The starting design is an antibody Fv, modelled against the strands and adjoining loops of a phage head closure protein from Lactobacillaceae. Every structure and change in binding described here is computed rather than measured.

Target sequence: MAKSKAQTTNSLKYSGELLELISGTDSDDRPVKKWKLKRKLWFEELGVTAQDKYLSKQAKTDVVYKIGIRLDKSITEKASHIKIDGVTYLITRIYTDRPNNRMELSLNYVD

Starting design: VH: EVKLQESGPSLVKPSQTLSLTCSVTGDSVNSASWSWIRQFPGNRLEYMGFVLRNGLKVYNPSLKSRISITRDTSKNQYYLDLNSVTTEDTAVYYCANHHNAYWGQGTTVTVSS VL: DIELTQSPATLSVTPGNSVSISCRASQSLLNIYDEQLLFWYQQKSHESPRLLIKYATTLESGIPSRFSGSGSGTDFTLSINSVETEDLAVYFCQQYRNLLYTFGGGTKLEIK

A model of the two together, with the target as the first chain:
């Protein structure tokens, strides 16, 4: 299957921050998890479609933003948050586009 | 340097729609996130709502049925529309960036018959 | 809704003295990233508000060092060491803990 020339062009022109949930200990040496900045994240904006809304409703959640990034297998719904323009998002769904080395993140507001 | 300037009518009659423009210079209106804030007589500030760079809008629930914030990329402007105004909407209206580090100078709007 | 209650409503001071302004939130402004989402603004007569303090304690660039912020959770303080006549203004706190960015009612600082 021939991919369009646009899919091979660097369209990841916007930046944000990837936050990750990491394990540590508190002052009493007890296990605790903390959110930390992992790295800068380059992304493209994607449209939130009627299908996206339908899928999020079936999963009893919502989607307010969808972004495309370069594939990063360390990103998971439970352990990754995205900060863009001062607003932090949790990831409600991940779709992987292996032929293009890309992934799509469906995002909703944190709290 | 980003500059914001409000413009629009200074007098609006009750039940009409208040329409204000914020002109943005020094940045593209589509490359940042923008808000409207108003200040009532007696200094109380009210955050009215914002539009994010991605086009998402968040409105103060007390205004949600009456407020609309929109953008026009070709004019590099964003707008406030507030429907069905009353004398209680008399205030100074400010445009500002999303995190309120840059403010316009404000425009006074009086709602009276 | 997160309510912010400032006290006092009005404060009168002789230049050179120090003052403190309180902001109390109806719920904690600490997020899961350990940020205190409380911000302070100064508004002089006939001017728009100016950002002074970010994240409860971080001084905004260009703001005199006589301004400082402290506090956590629900209780926050703006302090002005050695008040100058140019500090005559109304001071506001604002929270960013949720997307309805509410303001405190303001504290008017008067000279004399």
């Amino acid at each position: 299957m021939a991919k369009s020339k646009a899919q091979t062009t660097n369209s990841l022109k916007y930046s944000g921050e990837l936050l990750e949930l990491i394990s540590g200990t508190d002052s009493d040496d007890r296990p605790v998890k903390k959110w930390k900045l992992k790295r800068k994240l380059w992304f493209e904006e994607l449209g939130v479609t009627a299908q996206d809304k339908y899928l999020s409703k079936q999963a009893k959640t919502d989607v307010v933003y969808k972004i495309g990034i370069r594939l990063d297998k360390s990103i998971t719904e439970k352990a990754s948050h995205i900060k863009i323009d001062g607003v932090t998002y949790l990831i409600t769904r991940i779709y992987t586009d292996r032929p293009n080395n890309r992934m799509e993140l469906s995002l909703n507001y944190v709290d | 340097e980003v500059k914001l300037q409000e413009s629009g009518p200074s007098l609006v009659k009750p039940s009409q729609t208040l329409s204000l423009t914020c002109s943005v210079t020094g940045d593209s209106v589509n490359s940042a996130s923008w808000s409207w804030i108003r200040q009532f007589p007696g200094n109380r500030l009210e955050y009215m709502g914002f539009v994010l760079r991605n086009g998402l809008k968040v409105y103060n629930p007390s205004l949600k049925s009456r407020i609309s914030i929109t953008r026009d990329t070709s004019k590099n402007q964003y707008y406030l529309d507030l429907n069905s105004v009353t004398t209680e909407d008399t205030a100074v209206y400010y445009c500002a960036n999303h995190h309120n580090a840059y403010w316009g100078q404000g425009t006074t709007v009086t709602v009276s018959s | 809704d997160i309510e912010l209650t400032q006290s006092p409503a009005t404060l009168s001071v002789t230049p050179g003295n120090s003052v403190s302004i309180s902001c109390r939130a109806s719920q904690s402004l600490l997020n899961i990233y350990d940020e205190q989402l409380l911000f302070w603004y100064q508004q002089k007569s006939h001017e728009s508000p100016r950002l002074l303090i970010k994240y409860a304690t971080t001084l905004e660039s260009g703001i005199p060092s006589r301004f400082s912020g402290s506090g956590s959770g629900t209780d926050f303080t703006l302090s002005i060491n050695s008040v100058e006549t140019e500090d005559l203004a109304v001071y506001f706190c604002q929270q960013y803990r949720n997307l309805l960015y509410t303001f405190g009612g303001g504290t008017k600082l008067e000279i004399k």

Numbering is sequential along each chain. Binder residues are marked VH or VL, and unmarked residues belong to the target.

The VH CDR2 loop lies against Y14, E45, V64, Y65 and V87, while VH S33 and VH H99 meet the target loop at D85 and G86. VL CDR1 covers L19, W35, H81, K83 and T88, and VL CDR3 reaches Y109 and D111. This design is the first baseline, the running best against which each candidate is compared.

## Candidate 1

What happens with VH R53L, VH L56V and VL I32V?

Prediction: Computed binding goes down, so the baseline stays. VH R53 rests on Y14, forms a salt bridge with E45 and hydrogen-bonds to Y65; leucine cannot make those polar contacts. The valines shorten side chains touching V64 and W35. The new pose is uncertain, and no single mutation can be blamed.

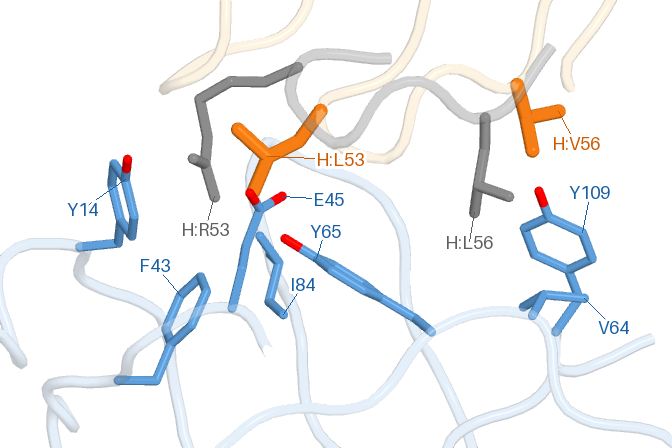
VH R53L and VH L56V near Y14, E45, V64 and Y65, with old side chains gray, new ones orange and target residues blue. The close-ups each come from a single predicted structure, whose polar contacts are dashed; the description keeps to bonds found in a majority of the models.

## Candidate 2

How do VH S33T, VH H99G and VL Y33D fare?

Prediction: They are predicted to be very harmful. In the baseline, VH S33 hydrogen-bonds to D85 and VH H99 touches G86. VL Y33 nestles against L19, W35 and T88 and hydrogen-bonds to H81. No reliable pose emerges, but a short, charged aspartate probably suits that largely nonpolar patch poorly.

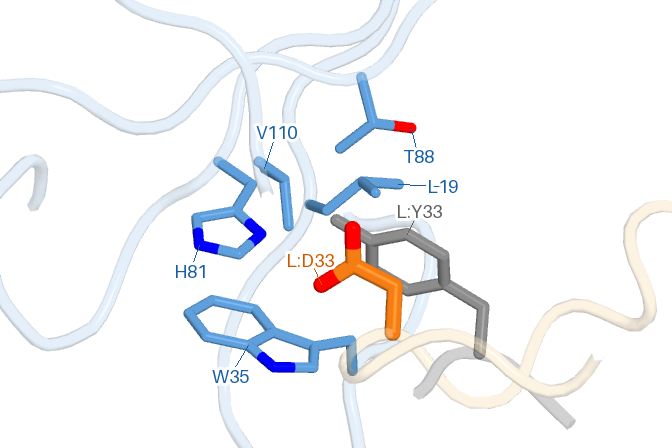
VL Y33D beside L19, W35, H81 and T88.

## Candidate 3

What follows from VH L52V, VH N54Q and VL R97Y?

Prediction: The modelled interaction gets weaker. Valine shortens the side chain on V87, glutamine lengthens the one on Y65, and tyrosine removes the charge paired with D111. Any of these could matter, and the structure is too uncertain to separate them.

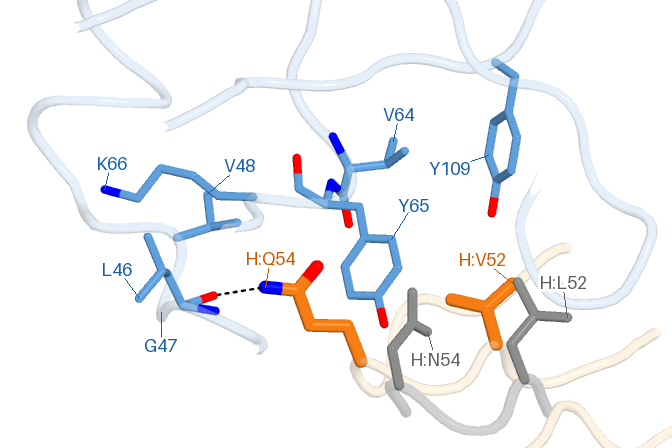
VH N54Q and VH L52V near V64, Y65 and Y109.

## Candidate 4

Do VH N54R, VL Y55I and VL L99E change the picture?

Prediction: Computed binding falls sharply. VH N54 lies against Y65 and VL L99 against Y109, while VL Y55 only grazes K83. Putting charges where neutral side chains meet aromatic rings may be costly, although there is no dependable pose to confirm it.

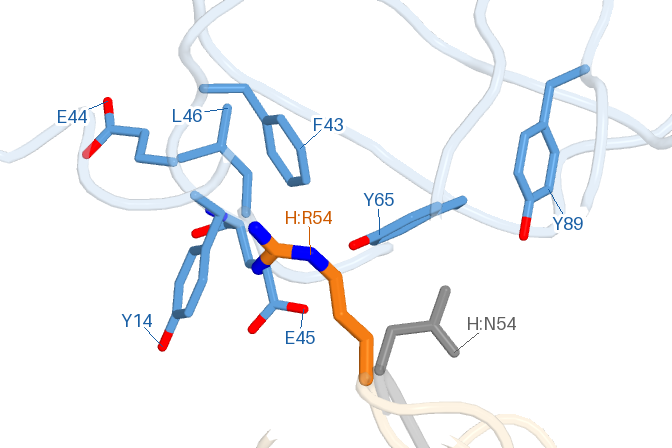
VH N54R, overlaid on the baseline pose, near E45, Y65 and Y89.

## Candidate 5

What about the aromatic mutations VH L52F, VH R53W and VL Y33F?

Prediction: The modelled interaction is much weaker. The VH mutations bring bulky rings to positions facing V87 and Y14, while VL Y33F removes the hydroxyl available to bond with H81. Crowding or the lost bond could be responsible, but the new contacts are unresolved.

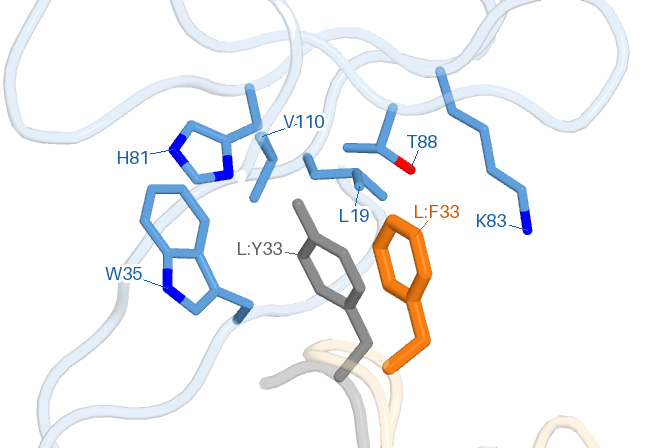
VL Y33F, placed on the baseline pose, among L19, W35, H81 and T88.

## Candidate 6

How does VH L52F do alongside VH R53Q and VL I32F?

Prediction: This set is also predicted to be very harmful. Rigid rings replace the aliphatic side chains on V87 and W35, and glutamine gives up the charge facing E45. VH L52F recurs and becomes a suspect, though it is not isolated and the pose is unreliable.

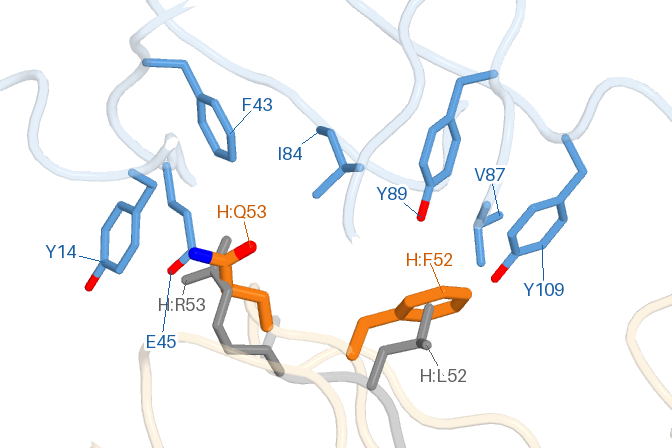
VH R53Q and VH L52F near Y14, E45, V87 and Y109.

## Candidate 7

What does VL Y33M do alone?

Prediction: Computed binding drops steeply, leaving the starting design as the baseline. Methionine is hydrophobic, but has neither tyrosine's flat ring for L19, W35 and T88 nor its hydroxyl for H81. Its placement is uncertain, yet this single mutation suggests that the patch needs more than hydrophobicity.

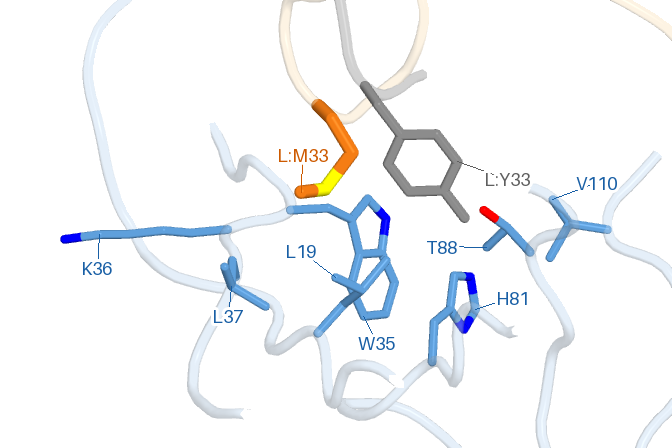
VL Y33M with L19, W35, H81 and T88.

## Candidate 8

And VH L56D on its own?

Prediction: The mutation is predicted to be helpful and joins the baseline. Leucine's contact with V64 gives way to a hydrogen bond from aspartate to Y109. Nearby, VH N54 gains hydrogen bonds to Y109 and the V64 backbone, and VH L52 settles against Y109. This network appears to outweigh losing the VL R97 salt bridge to D111 and the VL L99 contact with Y109.

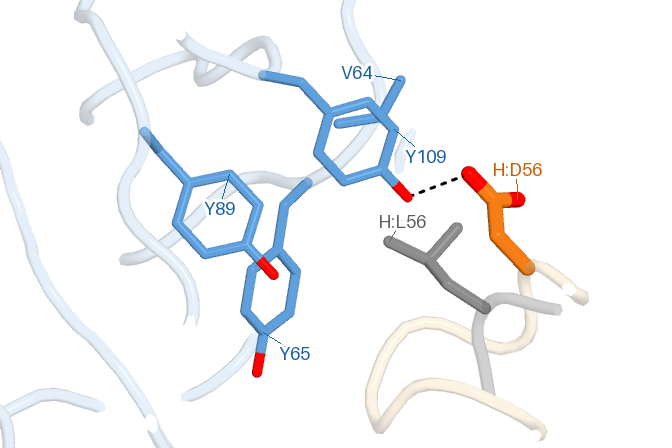
VH L56D near V64, Y65 and Y109.

## Candidate 9

Where do VH S33M, VH D56N and VL Y33E lead?

Prediction: The modelled interaction gets far weaker. VH M33 loses serine's hydrogen bonds to D85, and VH N56 bonds to the V64 backbone instead of Y109, which also loses its bond to VH N54. VL E33 keeps L19 and forms a salt bridge with K83, but leaves W35, H81 and T88. New salt bridges, including one from VH R53 to D85, apparently cannot compensate.

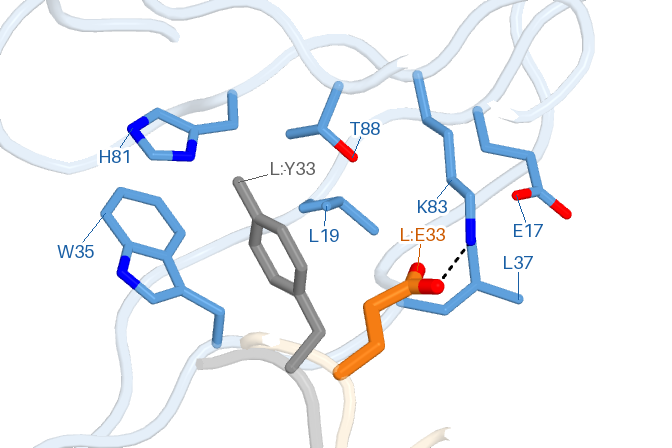
VL Y33E amid L19, W35, H81 and K83.

## Candidate 10

What is the effect of VH L52A, VL Y33W and VL Y96H?

Prediction: A large loss of binding is predicted. Alanine removes most of the side chain resting on Y109, and tryptophan may be too large for tyrosine's place by W35 and H81. VL Y96 only brushes G86 in the baseline. Without a trustworthy pose, the cause remains open.

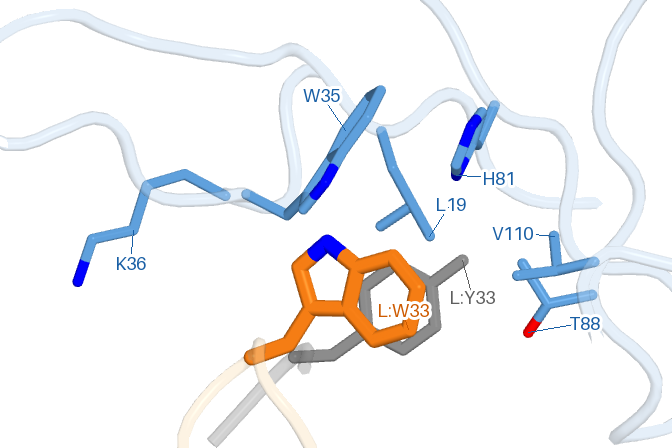
VL Y33W, superimposed on the baseline pose, beside L19, W35 and H81.

## Candidate 11

How does the baseline respond to VH S31G, VH R53P and VH D56R?

Prediction: Computed binding goes far down. VH S31 has only a glancing contact with Y14. Proline may distort the loop facing Y14, F43 and Y65, and arginine cannot accept a hydrogen bond from Y109 as aspartate can. These are inferences, since the pose is unsettled.

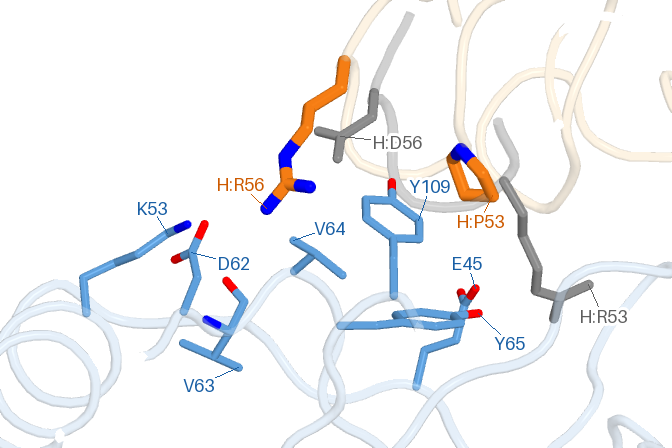
VH R53P and VH D56R, overlaid on the baseline pose, near E45, V64, Y65 and Y109.

## Candidate 12

What does VH N54R do by itself?

Prediction: It is predicted to be very harmful. The compact asparagine lies on Y65 while hydrogen-bonding to Y109 and the V64 backbone. Arginine cannot be placed reliably, but its length and charge probably disrupt that arrangement.

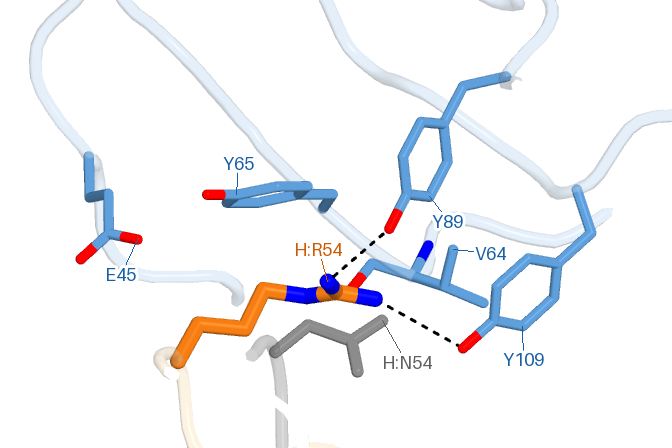
VH N54R beside V64, Y65 and Y109.

## Candidate 13

What comes of VH S33L, VH L52F and VL Y96M?

Prediction: The modelled interaction weakens greatly, and candidate 8 remains the baseline. Leucine lacks serine's hydroxyl for D85, phenylalanine may crowd Y109, and methionine replaces a marginal contact with G86. No clear pose distinguishes these possibilities.

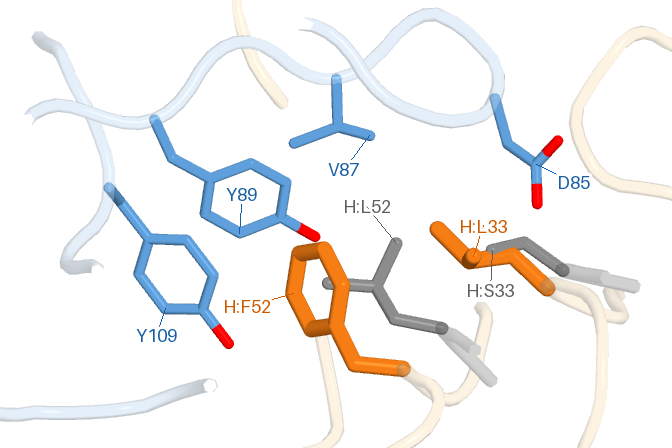
VH L52F and VH S33L near D85, V87 and Y109.

## Candidate 14

What happens with VH R53V, VH H99Y and VL D34E?

Prediction: Computed binding goes up, and all three mutations carry forward. VH V53 rests on I84, giving up arginine's contacts with Y14, F43, E45 and Y65, so the E45 salt bridge appears dispensable. VH Y99 trades histidine's hydrogen bond to D85 for one to the G86 backbone. The longer VL E34 lies against K34, which aspartate hardly reaches, and VL Y33 gains a hydrogen bond to T88. The credit belongs to the set.

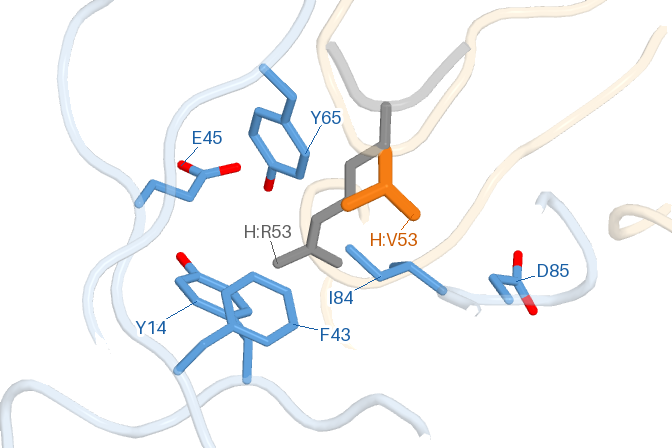
VH R53V among Y14, F43, E45, Y65 and I84.

## Candidate 15

How do VH A32G, VH K57T and VL L37K fare?

Prediction: The modelled interaction gets stronger, making this the new baseline. VH G32 skims D85 just as alanine does, VH position 57 makes no lasting contact with either side chain, and VL K37 now just reaches G86. VH L52 gains contact with V87, which may reflect a loop adjustment, but the mutated residues' own contacts do not explain the gain.

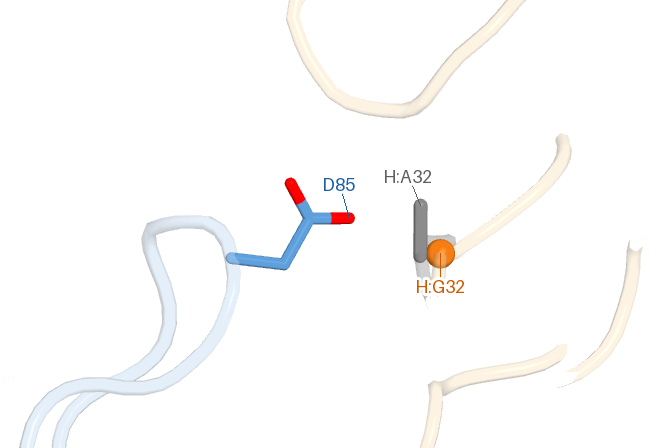
VH A32G next to D85.

## What the predictions favor

Candidate 15 is the best design overall, combining VH A32G, VH R53V, VH L56D, VH K57T, VH H99Y, VL D34E and VL L37K. Its predicted binding is far stronger than the starting design's, and its interface is modelled with moderate confidence.

Final design: VH: EVKLQESGPSLVKPSQTLSLTCSVTGDSVNSGSWSWIRQFPGNRLEYMGFVLVNGDTVYNPSLKSRISITRDTSKNQYYLDLNSVTTEDTAVYYCANHYNAYWGQGTTVTVSS VL: DIELTQSPATLSVTPGNSVSISCRASQSLLNIYEEQKLFWYQQKSHESPRLLIKYATTLESGIPSRFSGSGSGTDFTLSINSVETEDLAVYFCQQYRNLLYTFGGGTKLEIK

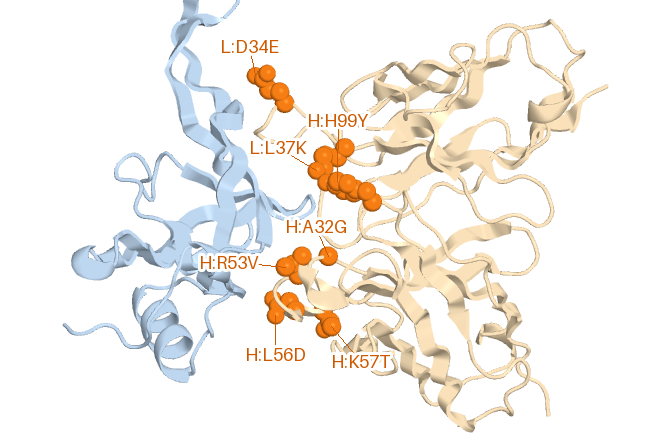
The final complex, with the target pale blue, the binder pale orange and side chains that differ from the start shown as orange spheres.

The clearest lessons come from single mutations. The predictions favor tyrosine at VL 33, with its ring against L19 and W35 and hydrogen bonds to H81 and T88. They also favor short polar side chains around Y109: asparagine at VH 54 and aspartate at VH 56.

Combined mutations give more tentative support to a small serine at VH 33 by D85, tyrosine at VH 99 by G86, and aliphatic side chains at VH 52 and VH 53 against V87, Y109 and I84. In the final model, VL I32 and VL L99 add hydrophobic contact, while the acidic VL E34 and VL E35 meet K34 and K83.

The predictions argue most directly against methionine at VL 33 and arginine at VH 54. Other replacements of VL Y33, larger side chains at VH 33 and phenylalanine at VH 52 also look worth avoiding, though each appears only alongside other mutations.